A tyrosine at the end of a helix marks this site on an archaeal HEPN domain-containing protein, with more tyrosines beside it and basic residues earlier along the same helix. The starting design, a helical minibinder of 71 residues, is modelled across both patches. All structures and binding outcomes here are computed predictions, not measurements.

Target sequence: MNERIKRPDTKNALSIVNAAERELNYTLKLPVNEESAFNVIRNIYECFRMLGDARLVSKGINSQDHIEQIKELETIQVKTDRPIKLINALRRIRHNINYYGYIPSKAEAEDAISIAKACFSPILESIREEMK

Starting binder: MAKYFDDDGKLRPLTPEQRREFIRDFNRANAILRARGITQRTVLRAMDGLDETDDQSALAAFILAERVERQ

In silico complex, binder last:
Amino acid sequence: MNERIKRPDTKNALSIVNAAERELNYTLKLPVNEESAFNVIRNIYECFRMLGDARLVSKGINSQDHIEQIKELETIQVKTDRPIKLINALRRIRHNINYYGYIPSKAEAEDAISIAKACFSPILESIREEMK
Amino acid sequence: MAKYFDDDGKLRPLTPEQRREFIRDFNRANAILRARGITQRTVLRAMDGLDETDDQSALAAFILAERVERQ
């Protein structure tokens, strides 16, 4: 359940969306190898979480719940080259990294990059359109 | 896996030493699965739609790794 309901804040939501886009652009420039894999995955996940957070903020909802933020993205009806539901798989892998000490492979980071390239821009543009 | 998880599949509170053991064991379990071609995404996909918690998903990796090791 959302702890806080506030006035919709489109200005703040757009700021979050722009920050997420900037962060993803930076992340995609990083070297991808066995040592960097966990950071690449965490960064990509954070970018998606920020999009979900921005959408909730635009509706006046201030949520700290990662599950709620990711589920917000799953309700967006846009065409993507890979299923949007894979973003929740990123959330679970990120949870494994942070709380269970999982050490992901380079291949898993490459898959996260593929998911980002398939899903991020369509979702981002859909959220921007909602805020017009 | 009673060592790390209670009867409800929740991760027990762990001391720092127990947490180091858990991390080692969890990564060993996932290495066993990876060697058999079973990725983290495959395990998570099998759990997807069952409304399992993150703790129960981690427990599933231990259980599956044990089963494939016996084969």

Each candidate is built on the baseline, the best design so far, and compared with it. Mutations are always in the binder.

## Candidate 1

N27→V replaces a helix 1 asparagine that hydrogen-bonds to the backbone of target G101 and I103 and rests against I103. The result is a predicted loss, with no reliable bound arrangement. Valine's side chain cannot form those hydrogen bonds, which is the likely cause.

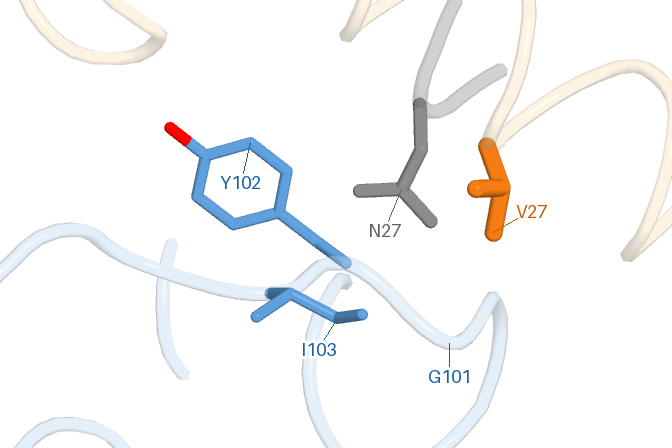
N27→V near target G101, Y102 and I103, with the old side chain gray, the new one orange and target residues blue. These views use one predicted model apiece and draw its polar contacts as dashes; some don't hold up in repeat predictions, and the text doesn't count them.

## Candidate 2

A61→I enlarges a helix 3 residue that has no steady target contact. A predicted gain follows, and this becomes the baseline. I61 only grazes target N96. Elsewhere, binder D48 gains a hydrogen bond to target N88 and a salt bridge to R92, while binder S57 loses its hydrogen bond to R92. The benefit may come indirectly, from a shift in how the binder sits.

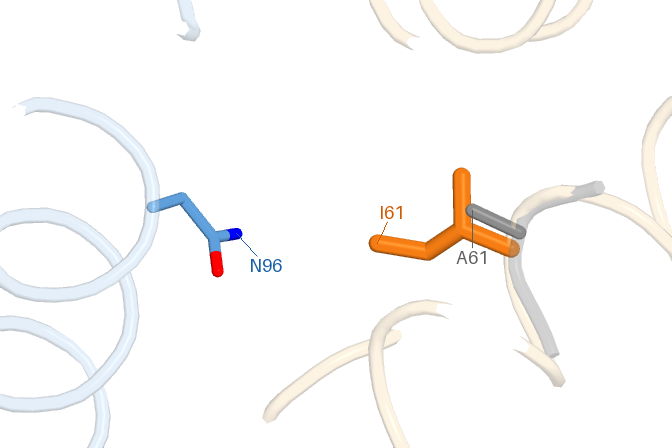
A61→I beside target N96.

## Candidate 3

D54→L removes a helix 3 aspartate that forms salt bridges with target R91 and R92, lies against H95 and makes a backbone hydrogen bond to Y100. The predicted loss is large, and the complex is no longer modelled with confidence. Leucine probably leaves the arginines without a needed countercharge.

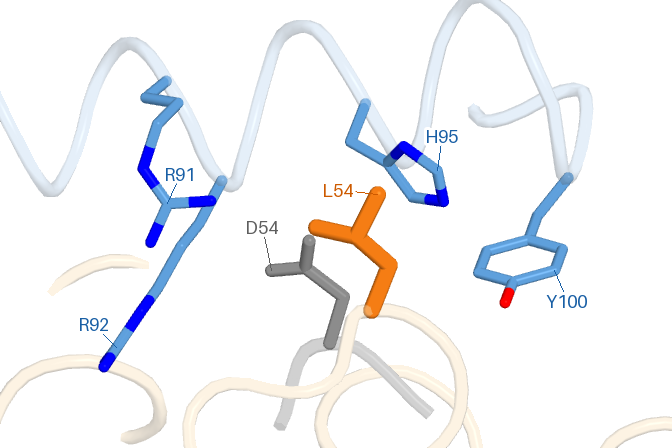
D54→L with target R91, R92, H95 and Y100.

## Candidate 4

L11→W alters a loop leucine that rests on target Y100. It brings a large predicted loss. No dependable pose emerges, perhaps because the rigid indole is too bulky for the space beside the tyrosine.

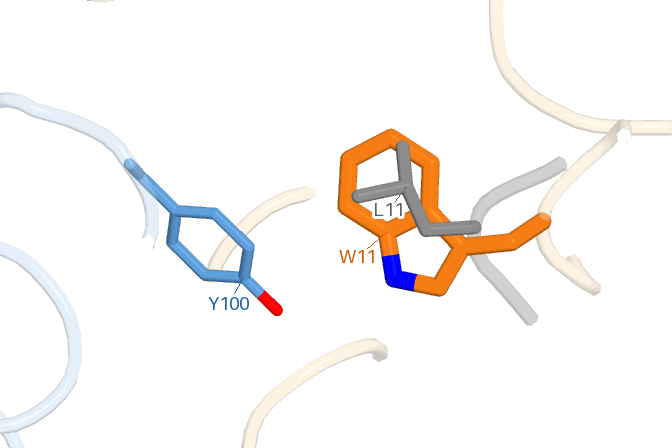
L11→W next to target Y100.

## Candidate 5

D54→I places a branched hydrocarbon where aspartate pairs with target R91 and R92. A large predicted loss results, leaving the binder's placement uncertain. The agreement with leucine points to lost charge and polarity more than to side-chain shape.

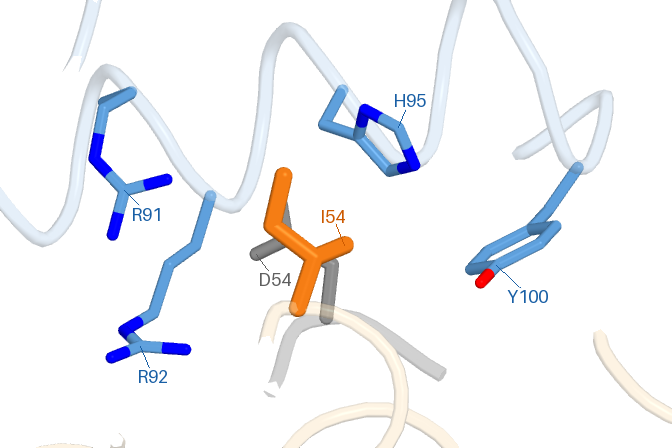
D54→I among target R91, R92, H95 and Y100.

## Candidate 6

N27→Y/R41→H/D54→T changes every helix. Binder N27 bonds to the target's loop backbone, and D54 pairs with target R91 and R92. Binder R41 forms a salt bridge with target D111, touches L86 and A89, and lies near the like-charged R82. The combination gives a large predicted loss and no credible pose. Removing several polar contacts is a plausible cause, but no mutation's share can be separated.

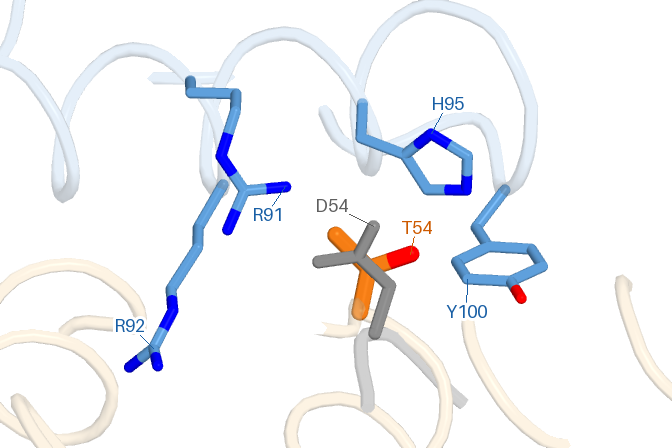
D54→T with target R91, R92, H95 and Y100.

## Candidate 7

A2→S adds a hydroxyl near the binder's N terminus, where alanine makes no lasting target contact. Predicted binding is essentially unchanged, and the baseline stays. Serine also finds no partner, which probably explains the indifference.

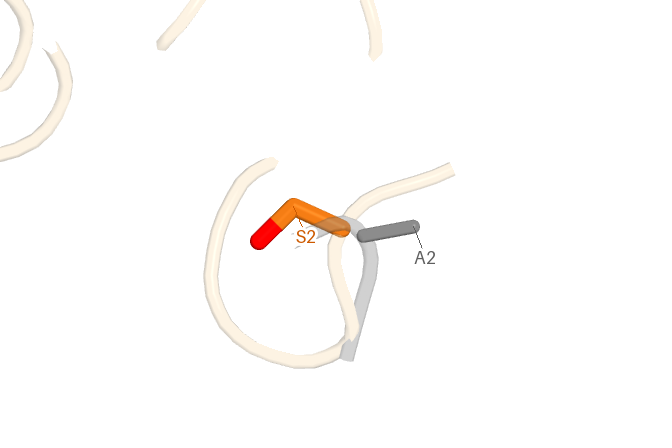
A2→S, with no target residue near enough to draw.

## Candidate 8

R19→L/N27→L/E52→Y replaces helix 1 residues that hydrogen-bond to the target backbone, R19 at Y99 and N27 at G101 and I103, along with a loop glutamate whose own backbone bonds to target R92. Together they produce a large predicted loss, with no well-defined complex. The leucines are reasonable suspects because their side chains cannot hydrogen-bond, although neither is tested alone.

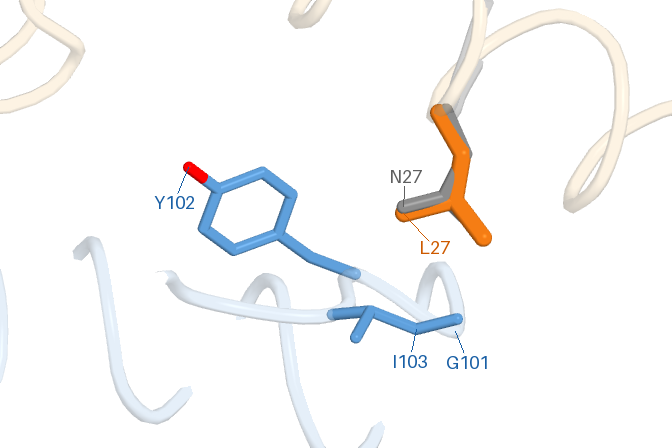
N27→L near target G101, Y102 and I103, with the variant laid onto the earlier design's pose.

## Candidate 9

D55→Y exchanges a helix 3 aspartate that hydrogen-bonds to target Y100 through both backbone and side chain. The candidate shows a large predicted loss and cannot be placed reliably. An aromatic ring here may both remove a polar contact and crowd Y100.

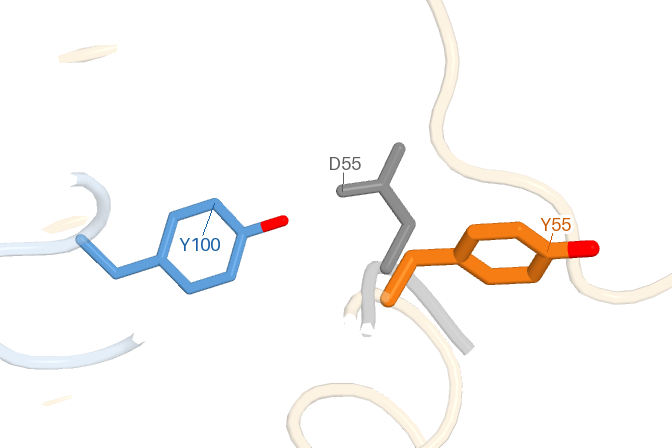
D55→Y beside target Y100.

## Candidate 10

R45→V shortens a helix 2 arginine that lies against target K85 and L86, close to the lysine's positive charge. This yields a predicted gain and is carried forward. V45 still touches K85, and the backbone of binder T53 gains a hydrogen bond to target R92. Valine likely relieves charge repulsion while preserving useful packing.

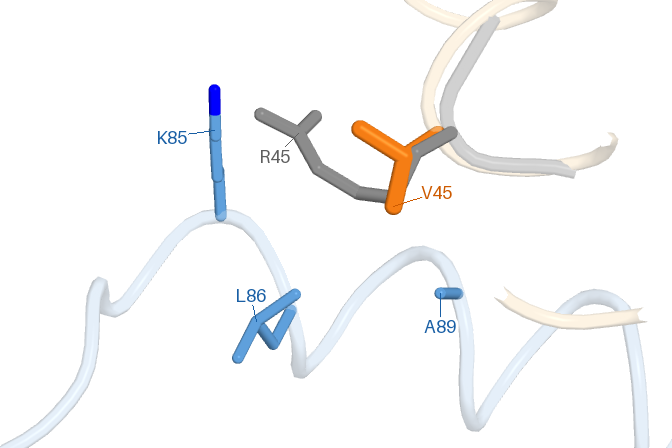
R45→V with target K85, L86 and A89.

## Candidate 11

N30→E introduces a charge where a helix 1 asparagine meets target Y102. The outcome is a large predicted loss. E30 still touches Y102, but binder N27 no longer does, and binder D48 gains packing against target N88. These modest shifts hardly explain the size of the loss, though partly burying a carboxylate against the ring may be costly.

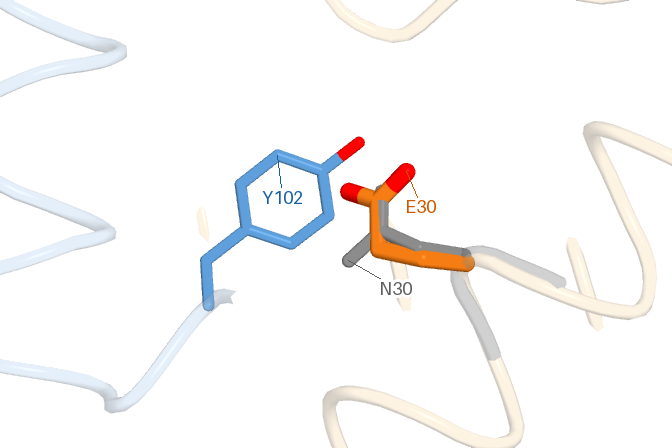
N30→E next to target Y102.

## Candidate 12

F22→L/E52→L/T53→S alters a helix 1 phenylalanine lying against target Y100 and loop residues whose backbones bond to target R92. A large predicted gain makes this the baseline. The new residues keep those contacts, and binder F5 now reaches Y100, while binder D54 and D55 lose their backbone hydrogen bonds to it. Repacking around Y100 may contribute, but the gain can be credited only to the whole set.

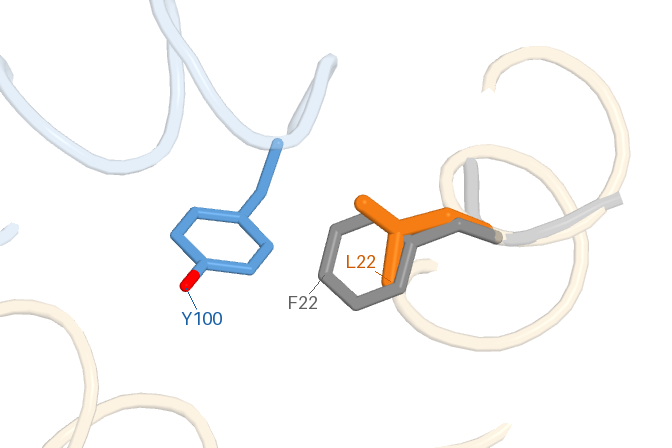
F22→L beside target Y100.

## Candidate 13

S57→H puts a ring in place of a small helix 3 side chain that touches target R92. It incurs a large predicted loss. H57 still meets R92, while binder D48 trades its hydrogen bond with target N88 for a salt bridge with K85. The extra bulk may push the neighbouring interface out of its preferred fit.

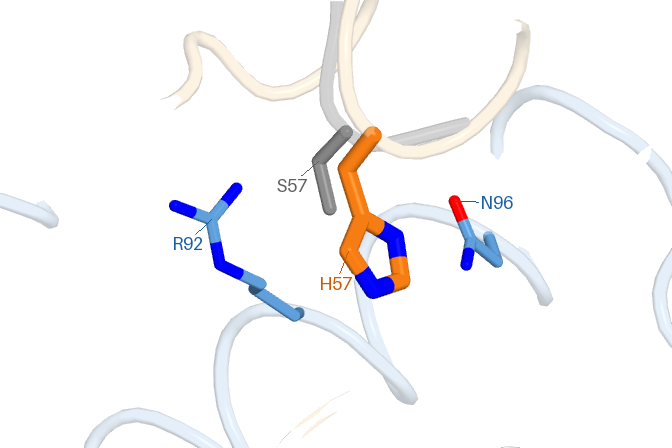
S57→H with target R92 and N96.

## Candidate 14

R19→K/N30→L/V45→A changes, respectively, the binder's hydrogen bond to the target Y99 backbone and its packing against target Y102 and K85. The predicted loss is large. K19 lacks that bond and only brushes Y100, L30 stays on Y102, and A45 has no steady contact. Binder F5 and L11 leave target Y100, binder I23 moves from G101 to Y100, and binder D55 gains a hydrogen bond to target H95. Lost anchoring may drive this rearrangement, but the individual effects are unresolved.

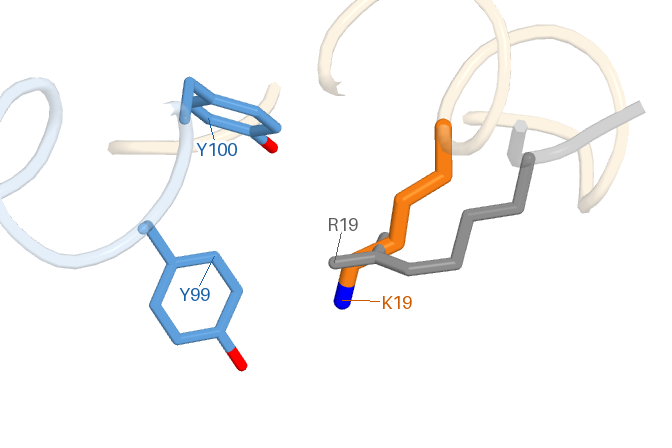
R19→K near target Y99 and Y100, with the old binder laid onto the new pose.

## Candidate 15

L11→K puts a charge at the loop position resting on target Y100. There is no clear predicted gain or loss, so leucine stays. K11 keeps the Y100 contact and adds a hydrogen bond to the target Y99 backbone. Its flexible chain apparently fits where tryptophan does not, although the baselines differ, and the cost of shedding water may offset the new bond.

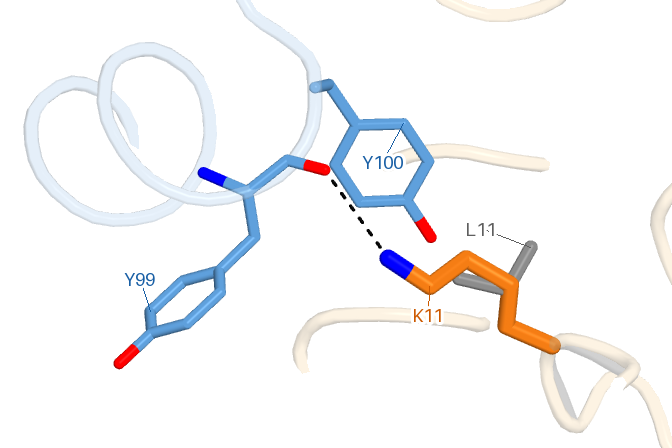
L11→K with target Y99 and Y100.

## Candidate 16

D54→S trims the aspartate that pairs with target R91 and R92 and touches H95. A predicted loss follows. S54 retains the H95 contact but neither salt bridge, supporting a role for the charge. The penalty is milder than with leucine or isoleucine, possibly because serine is small and polar, or because this baseline is more tolerant.

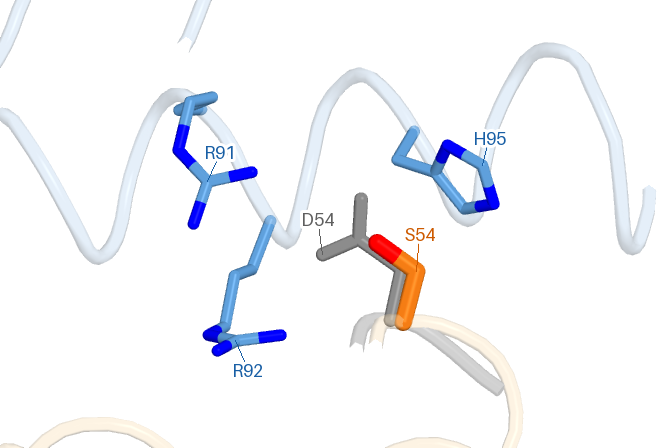
D54→S with target R91, R92 and H95.

## Candidate 17

D48→Q neutralizes and lengthens a loop residue that contacts target K85 and hydrogen-bonds to N88. The change registers as a predicted loss. Q48 still touches K85 and bonds to its backbone, but the N88 bond is gone. Aspartate probably offers a better reach to N88 and a helpful charge near the lysine.

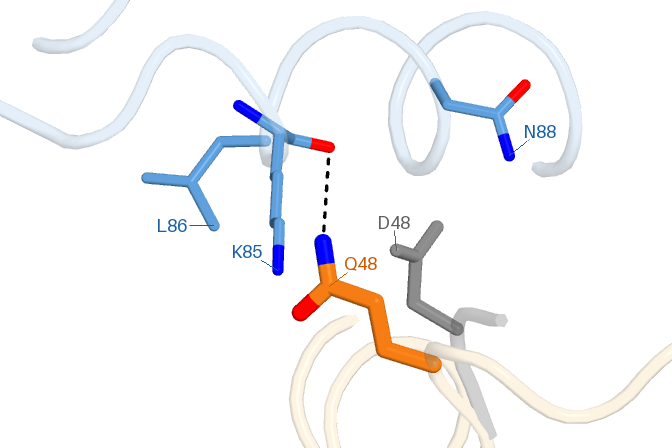
D48→Q with target K85, L86 and N88.

## Overall design

Candidate 12 is the best design, carrying F22→L/R45→V/E52→L/T53→S/A61→I. It shows a large predicted gain over the start and a confidently modelled interface.

Final binder: MAKYFDDDGKLRPLTPEQRRELIRDFNRANAILRARGITQRTVLVAMDGLDLSDDQSALAIFILAERVERQ

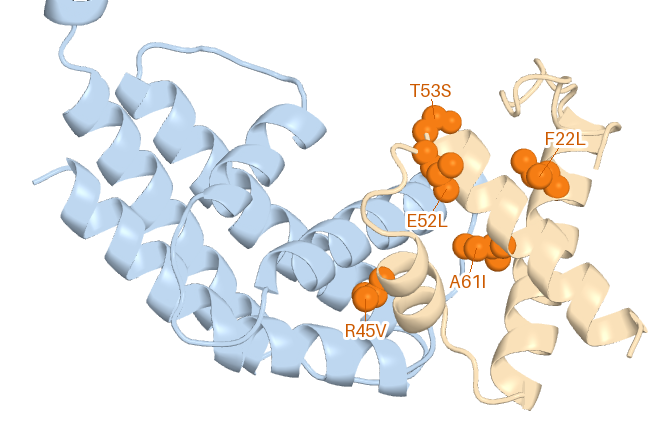
The final complex, with the target pale blue, the binder pale orange and side chains that differ from the start as orange spheres.

The predictions favor a binder that surrounds target Y100 with well-fitted nonpolar side chains, here F5, L11, L22, F26 and A58, plus a hydrogen bond from D55. They also favor polar groups that reach the target backbone from Y99 to I103, as binder R19 and N27 do. Binder R34, Q40 and L44 contact target E108, N96 and I93, respectively, but their importance is untested.

Along the target's basic helix, the preferred binder residues are aspartate at 54 for R91 and R92, aspartate at 48 for N88, and a neutral valine at 45 beside K85. Binder positions 52 and 53 engage through their backbones and appear to allow other side chains. The predictions disfavor hydrophobic replacements at 27 and 54, bulky rings at 11, 55 and 57, glutamate at 30, and a positive charge facing target K85.